The target is a bacterial ABM domain-containing protein: MKIINVELTVKPALEDDYEQFVSELVEHSAEEEGNISYDHFKKLNAAHEYEIIEHWKDQQAVANHNETAHFQKFLAHIEDYVTKPPVILRMDYTE

The starting antibody Fv, with its heavy chain (HC) and light chain (LC) each numbered sequentially, is: VH: QVQLVQSGAEVKKPGASVKVSCKASGYISGFDRYHWVRQAPGQGLEWMGYIFTNFDVIKYNEKFRGKATMTSDTSASTAYMELSSLRSDDTAVYYCARLIKKPRATHYWGQGTTVTVSS VL: DIVMTQSPSTLSASVGDRVTITCKASQDIDSYLAWYQQKPGKAPKLLISDADYLQSGVPSRFSGSGSGTEFTLTISSLQPDDFATYFCQQYYSTEWTFGQGTKLEIK

Predicted starting complex, target first:
Amino acid sequence: MKIINVELTVKPALEDDYEQFVSELVEHSAEEEGNISYDHFKKLNAAHEYEIIEHWKDQQAVANHNETAHFQKFLAHIEDYVTKPPVILRMDYTE
Amino acid sequence: QVQLVQSGAEVKKPGASVKVSCKASGYISGFDRYHWVRQAPGQGLEWMGYIFTNFDVIKYNEKFRGKATMTSDTSASTAYMELSSLRSDDTAVYYCARLIKKPRATHYWGQGTTVTVSS
Amino acid sequence: DIVMTQSPSTLSASVGDRVTITCKASQDIDSYLAWYQQKPGKAPKLLISDADYLQSGVPSRFSGSGSGTEFTLTISSLQPDDFATYFCQQYYSTEWTFGQGTKLEIK
């Protein structure tokens, strides 16, 4: 199982627009065959900070996700919403 | 200001390969995405793909999948594109380019690398 | 696959003329459109980004307008240095697409 955590720091004035923008990514990513889960969180005690937590069956599922229209749209526009590049943590989980 | 400096012109025979480099300097936004664009003689601009090292993503235009291989060396601030199994119709100018969105969108282009494939 | 269609393909004009070049997108691209000038043997030069934002060092006779699917580049009073090929480009998608180009020639 592949686990991806994406940490985002959003421009204060754009949080509502950002949440609407990312909702499409979350909805369609969760529908992909290789997706186990795809969830978007707002940090309660850290203003304007968010995290996307992704669980994928394998590396091929991640590669397929990277080719999707919803992910490409996210990549094309995410820079508009954030104050710095997202922090990405990639992990393998083996039961 | 971002500057993109590409490797020099290349003359190759059919069946050979070529590796073009694109070195970035100056102001860097922290988003490391390099696009490659081709222009055949007398033709328009054709997008070949990008490498986006922040997300570990490479996207190819399907026309160039298998022909082009994009890599990068983040420590050298350099992107590469290798063309394999060259044919005469691969003769073109190859550009690297970057989009910087702050404060307004600005596109920076390398000077271009001419690749000539002739027998 | 966002198709960018430019018109006209070739435009003949005289110094001092007002010229307009049109670019049509096959889908809504908001304002994520750039205009380039290219002279033979040179890389494309960015004139306008975000449909209407004039780049530093570009003469004020150049202007851009439009949003959604239809965009225009206008040169209000054509100068000798303006004879070149002009391209539009969308960057709404990470998969960039370009118009086929408009060659602006001396009449």

All structures and binding effects described here are computed, not measured.

## Trial 1

What effect does HC F55M have on affinity for the target?

Result: Predicted affinity decreases, so the starting design stays. HC Phe55, in CDR-H2, rests against the target's Phe74, Leu75, Pro86 and Ile88, while its backbone hydrogen-bonds to target Arg90. With methionine, the complex cannot be modelled reliably. A flexible chain probably fills this hydrophobic patch less well than a broad ring.

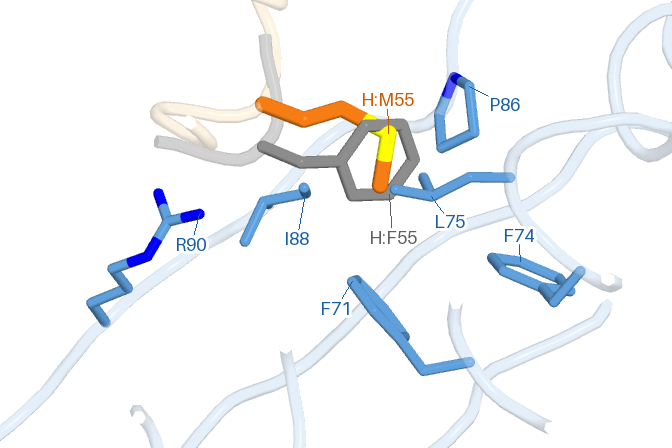
HC F55M is shown with the old side chain in gray, the new one in orange, and target residues including Phe74, Leu75, Pro86 and Ile88 in blue. Each close-up shows one of several predicted models, with close polar atoms joined by dashes; the text follows the consensus of the predictions, so the two can differ.

## Trial 2

Is HC N54L with HC D56E good or bad news for binding?

Result: It is good news for predicted binding, and this becomes the best design so far. Both original CDR-H2 residues only graze the target. Now HC Leu54 sits against target Pro85, and the longer HC Glu56 lies along target Arg90 and forms a salt bridge with it. Either replacement could be responsible. The gain comes even though HC Lys101 loses contacts with target Glu79 and Asp80, and LC Tyr32 with target His77.

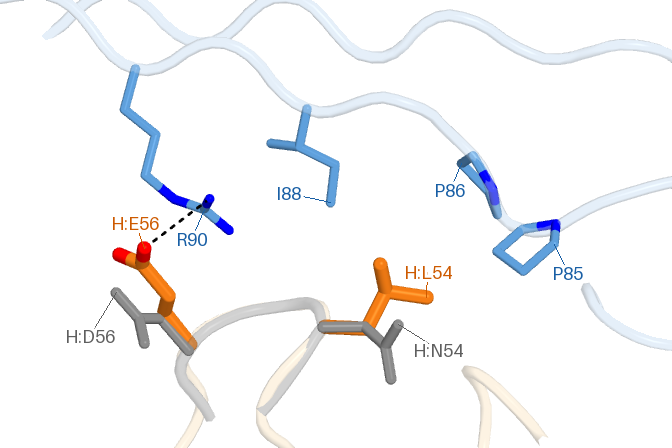
HC N54L and HC D56E appear with target Pro85, Pro86, Ile88 and Arg90.

## Trial 3

Should HC F31R go into the affinity-maturation round?

Result: No; it is predicted to undermine binding severely. HC Phe31, in CDR-H1, nestles among the target's Ile78, Glu79, Val82, Pro85 and Pro86. The arginine variant has no dependable placement on the target. Despite the nearby glutamate, this surface is mostly nonpolar and probably suits a charged group poorly.

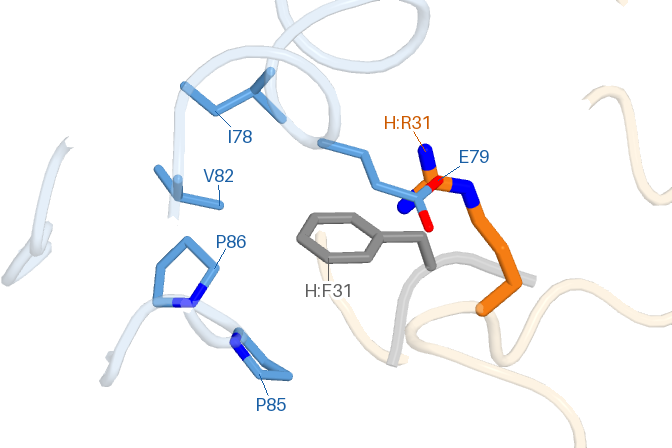
HC F31R is laid onto the earlier design's pose beside target Ile78, Glu79, Val82, Pro85 and Pro86.

## Trial 4

Are HC L54T and HC E56D tolerated together, or is affinity lost?

Result: They are tolerated, with predicted affinity about unchanged, but are not carried forward. HC Thr54 only brushes target Pro85, where leucine fits closely, and HC Asp56 gives up the salt bridge to target Arg90. Shifts elsewhere may compensate: HC Phe55 gains contact with target Pro86, and HC Lys101 replaces HC Lys102 as a partner of target Asp80.

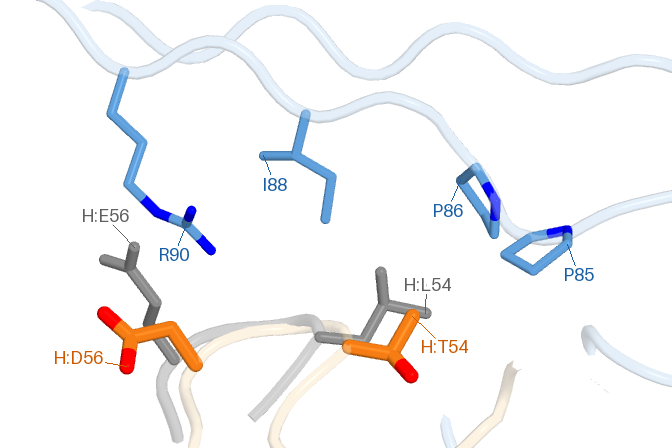
HC L54T and HC E56D appear with target Pro85, Pro86, Ile88 and Arg90.

## Trial 5

Does HC L54F weaken or strengthen the binder's grip?

Result: It greatly weakens the predicted grip, so leucine stays. HC Leu54 leans on target Pro85, whereas the phenylalanine variant yields no trustworthy bound structure. Since asparagine, leucine and threonine can all be accommodated here, the ring may simply be too bulky.

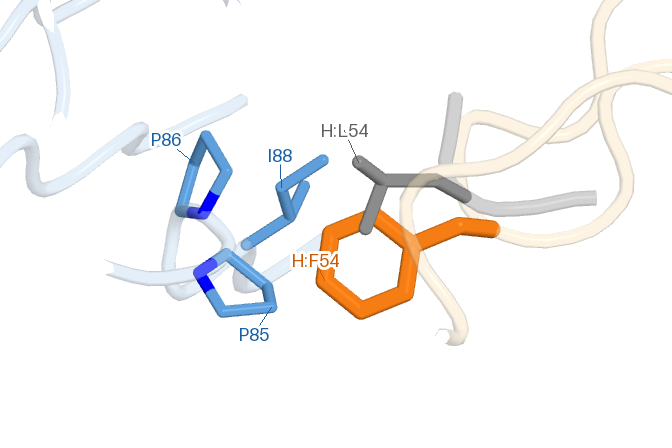
HC L54F is shown near target Pro85, Pro86 and Ile88.

## Trial 6

How does HC F31Y with HC E56A affect affinity?

Result: Predicted affinity drops sharply, and neither replacement is kept. Beforehand, HC Phe31 covers the target patch around Val82 and Pro85, and HC Glu56 pairs with target Arg90. Afterward, the binder's position is too uncertain to assign contacts. Tyrosine may push a hydroxyl into nonpolar surroundings, and alanine cannot form a salt bridge, but their effects are not separated.

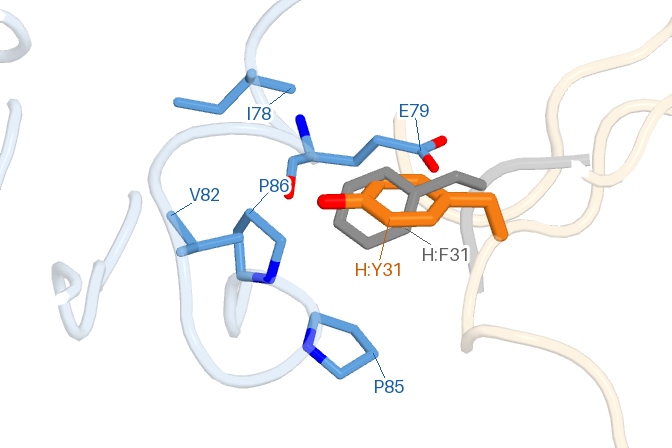
HC F31Y is shown with target Ile78, Glu79, Val82, Pro85 and Pro86.

## Trial 7

Should HC Y34T and LC Y92W be taken into affinity maturation?

Result: Yes; the pair is predicted to boost binding and joins the best design so far. Just before this change, LC Tyr92 in CDR-L3 has no stable target contact. Tryptophan lies against target His77 and hydrogen-bonds to it through its own backbone. HC position 34 makes no lasting contact with either side chain.

Elsewhere, HC Lys101 regains target Glu79 and Asp80, while HC Lys102 leaves Asp80 and nears the like-charged target Lys11. The broad indole ring is a plausible source of the gain, though HC Y34T could contribute indirectly.

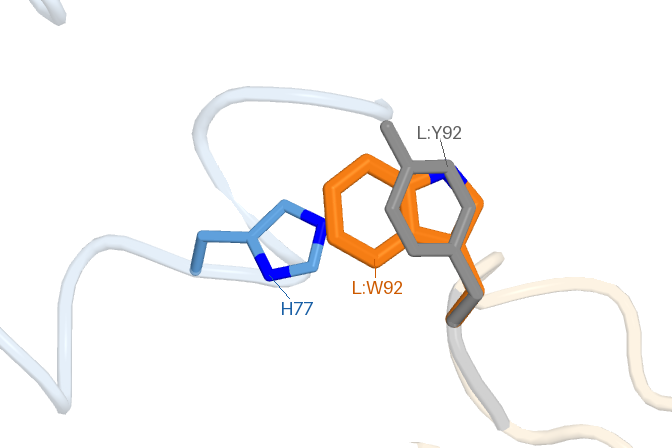
LC Y92W is shown beside target His77, with the old binder laid onto the new pose.

## Trial 8

Is HC G30P tolerated, or is affinity lost?

Result: It is tolerated, with computed affinity essentially unchanged, and the best design so far stands. HC Gly30, in CDR-H1, hardly reaches target Pro85, while proline fits against it. HC Phe55 also picks up target Pro86, but HC Lys101 slips away from target Glu79, so the changes may cancel.

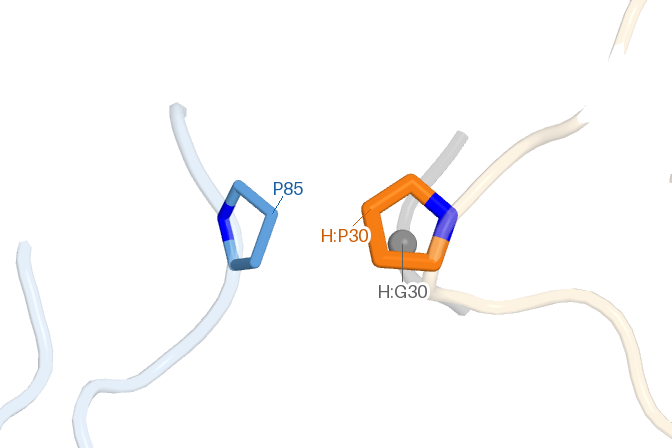
HC G30P is shown next to target Pro85.

## Trial 9

Does HC E56D alone weaken or strengthen the grip?

Result: Neither; the modelled grip is about the same, and glutamate stays. The shorter aspartate loses the salt bridge and close contact with target Arg90, only skimming that residue and target Asn66. The bridge therefore seems to add little, perhaps because water competes for the charges.

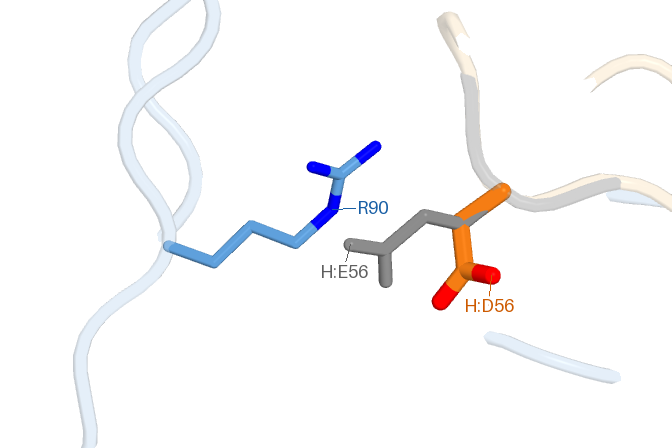
HC E56D is shown next to target Arg90.

## Trial 10

What does HC D32S do to affinity?

Result: Predicted affinity increases, and serine is carried forward. Neither side chain at this CDR-H1 position holds a contact with the target. Elsewhere, HC Leu54 settles against target Pro85, and HC Arg33 loses its hydrogen bond to the backbone of target Leu75. These contacts do not clearly explain the gain, which may reflect loop shape or the removal of a negative charge.

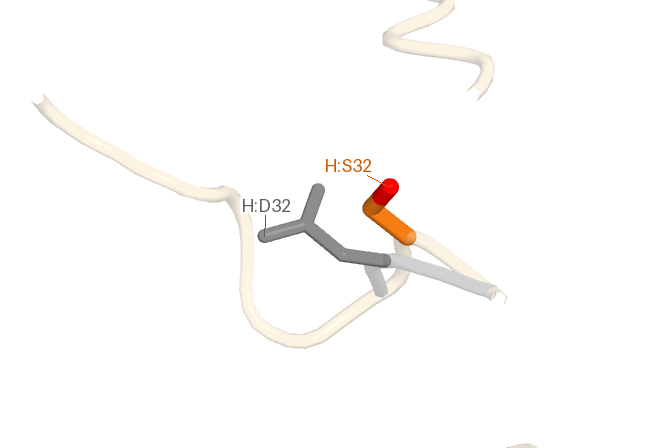
HC D32S is shown with no target residue close enough to be drawn.

## Trial 11

Is HC Y50W with LC W92N good or bad news for binding?

Result: It is very bad news for predicted binding, and both are set aside. HC Tyr50, in CDR-H2, hydrogen-bonds to target Gln72; tryptophan instead presses against target Leu75, which HC Val57 stops contacting. LC Asn92 keeps the backbone hydrogen bond to target His77 but lacks tryptophan's close fit against it. Either replacement could cause the drop, which occurs even though HC Arg33 recovers its bond to target Leu75 and some like-charge encounters disappear.

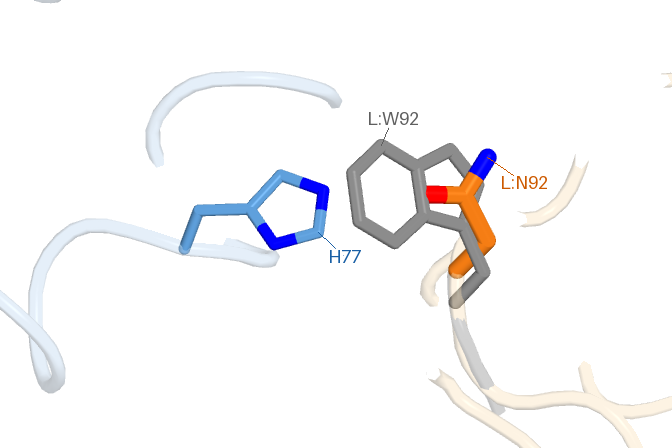
LC W92N is shown beside target His77.

## Trial 12

Should HC F31H and HC V57L go into the affinity-maturation round?

Result: No; together they are expected to weaken binding greatly. HC Phe31 contacts the target's Glu79, Val82, Lys84, Pro85 and Pro86, while HC Val57 in CDR-H2 meets the target's helical residues Asn66, Phe71 and Leu75. No convincing complex emerges for the variant. Histidine may be too polar, leucine too large, or both.

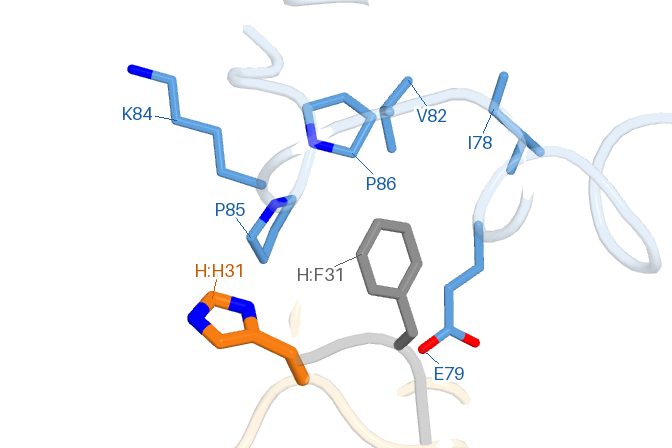
HC F31H is laid onto the earlier design's pose near target Ile78, Glu79, Val82, Lys84, Pro85 and Pro86.

## Trial 13

Is LC W92M tolerated, or is affinity lost?

Result: Much of the predicted affinity is lost, so tryptophan stays. Both its close fit and its backbone hydrogen bond to target His77 disappear, leaving methionine in only glancing contact with target Ala76 and His77. This single replacement suggests that hydrophobicity is not enough here, and that a large, flat ring suits the histidine.

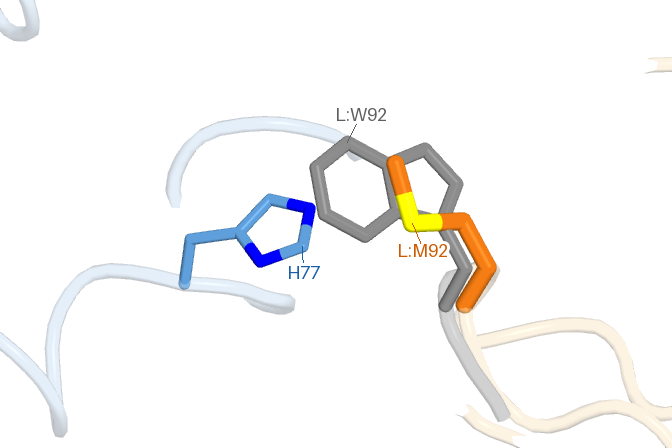
LC W92M is shown beside target His77.

## Trial 14

With HC Ser32 in place, does HC G30P weaken or strengthen the grip?

Result: It strengthens the predicted grip and joins the best design so far. As in trial 8, proline turns glycine's faint contact with target Pro85 into a snug one, and HC Phe55 gains target Pro86. This time no contact is lost. The two backgrounds differ only at HC position 32, so serine may let the loop benefit from proline's rigidity.

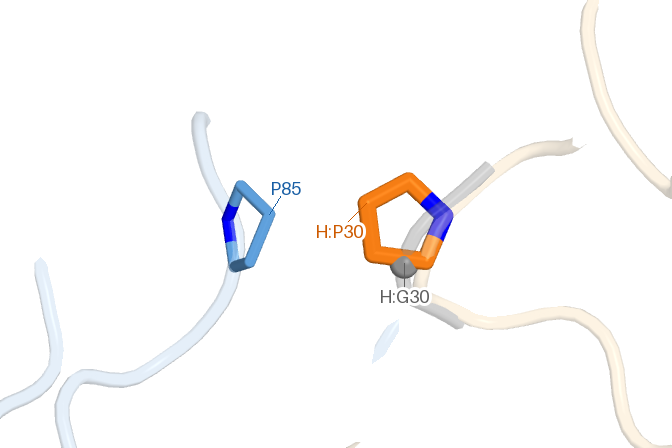
HC G30P is shown next to target Pro85.

## Trial 15

What is the effect of HC K101R with LC W92Y on affinity?

Result: Predicted affinity decreases, and neither is kept. HC Lys101, in CDR-H3, hydrogen-bonds to the backbone of target Ala76 and forms a salt bridge with target Asp80. Arginine keeps only the hydrogen bond, despite having the same charge. LC Tyr92 still lies against target His77 but loses the backbone hydrogen bond. Either loss could account for the decline.

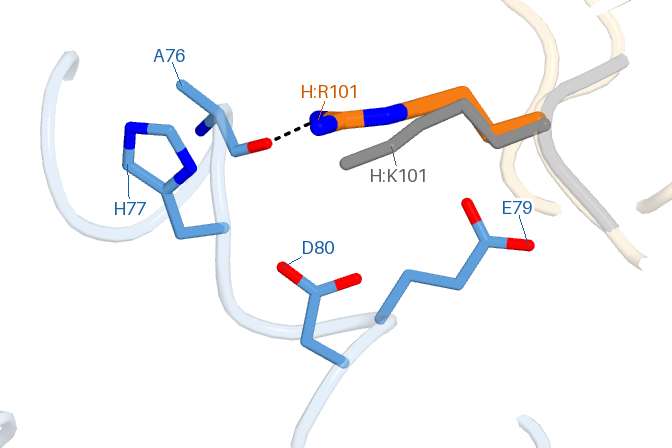
HC K101R is shown with target Ala76, His77, Glu79 and Asp80.

## The best design overall

The design from trial 14 carries HC G30P, D32S, Y34T, N54L and D56E, plus LC Y92W. It is predicted to bind far better than the start, and its interface is modelled with confidence.

Its sequence is: VH: QVQLVQSGAEVKKPGASVKVSCKASGYISPFSRTHWVRQAPGQGLEWMGYIFTLFEVIKYNEKFRGKATMTSDTSASTAYMELSSLRSDDTAVYYCARLIKKPRATHYWGQGTTVTVSS VL: DIVMTQSPSTLSASVGDRVTITCKASQDIDSYLAWYQQKPGKAPKLLISDADYLQSGVPSRFSGSGSGTEFTLTISSLQPDDFATYFCQQYWSTEWTFGQGTKLEIK

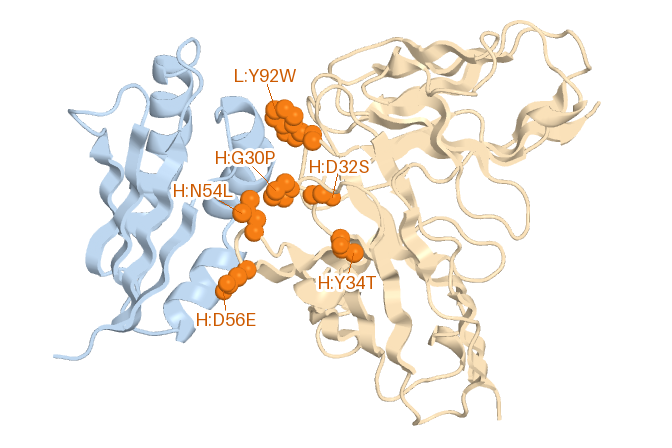
The whole final complex shows the target in pale blue, the binder in pale orange, and side chains that differ from the start as orange spheres.

## What this target wants from a binder

The predictions favor aromatic side chains at the main anchors: HC Phe31 on the target loop from Val82 to Pro86, HC Phe55 on the hydrophobic patch around target Phe74 and Ile88, and LC Trp92 against target His77. HC Pro30 and HC Leu54 add nonpolar contact with target Pro85, although proline helps only once HC Asp32 has become serine.

Around these anchors, the favored design keeps HC Phe52 and Val57 against target Leu75, hydrogen bonds from HC Tyr50 and LC Thr94 to target Gln72, and positive charges facing acids: HC Lys101 and Lys102 at target Asp80, and HC Lys59 and Arg65 at target Glu67. None of these is varied alone, so their individual importance is less certain. HC position 56 accepts either acidic residue.

The predictions argue against arginine at HC 31, a bulky ring at HC 54, and methionine in place of the rings at HC 55 or LC 92. Polar rings at HC 31 also look risky, though that evidence comes only from paired replacements.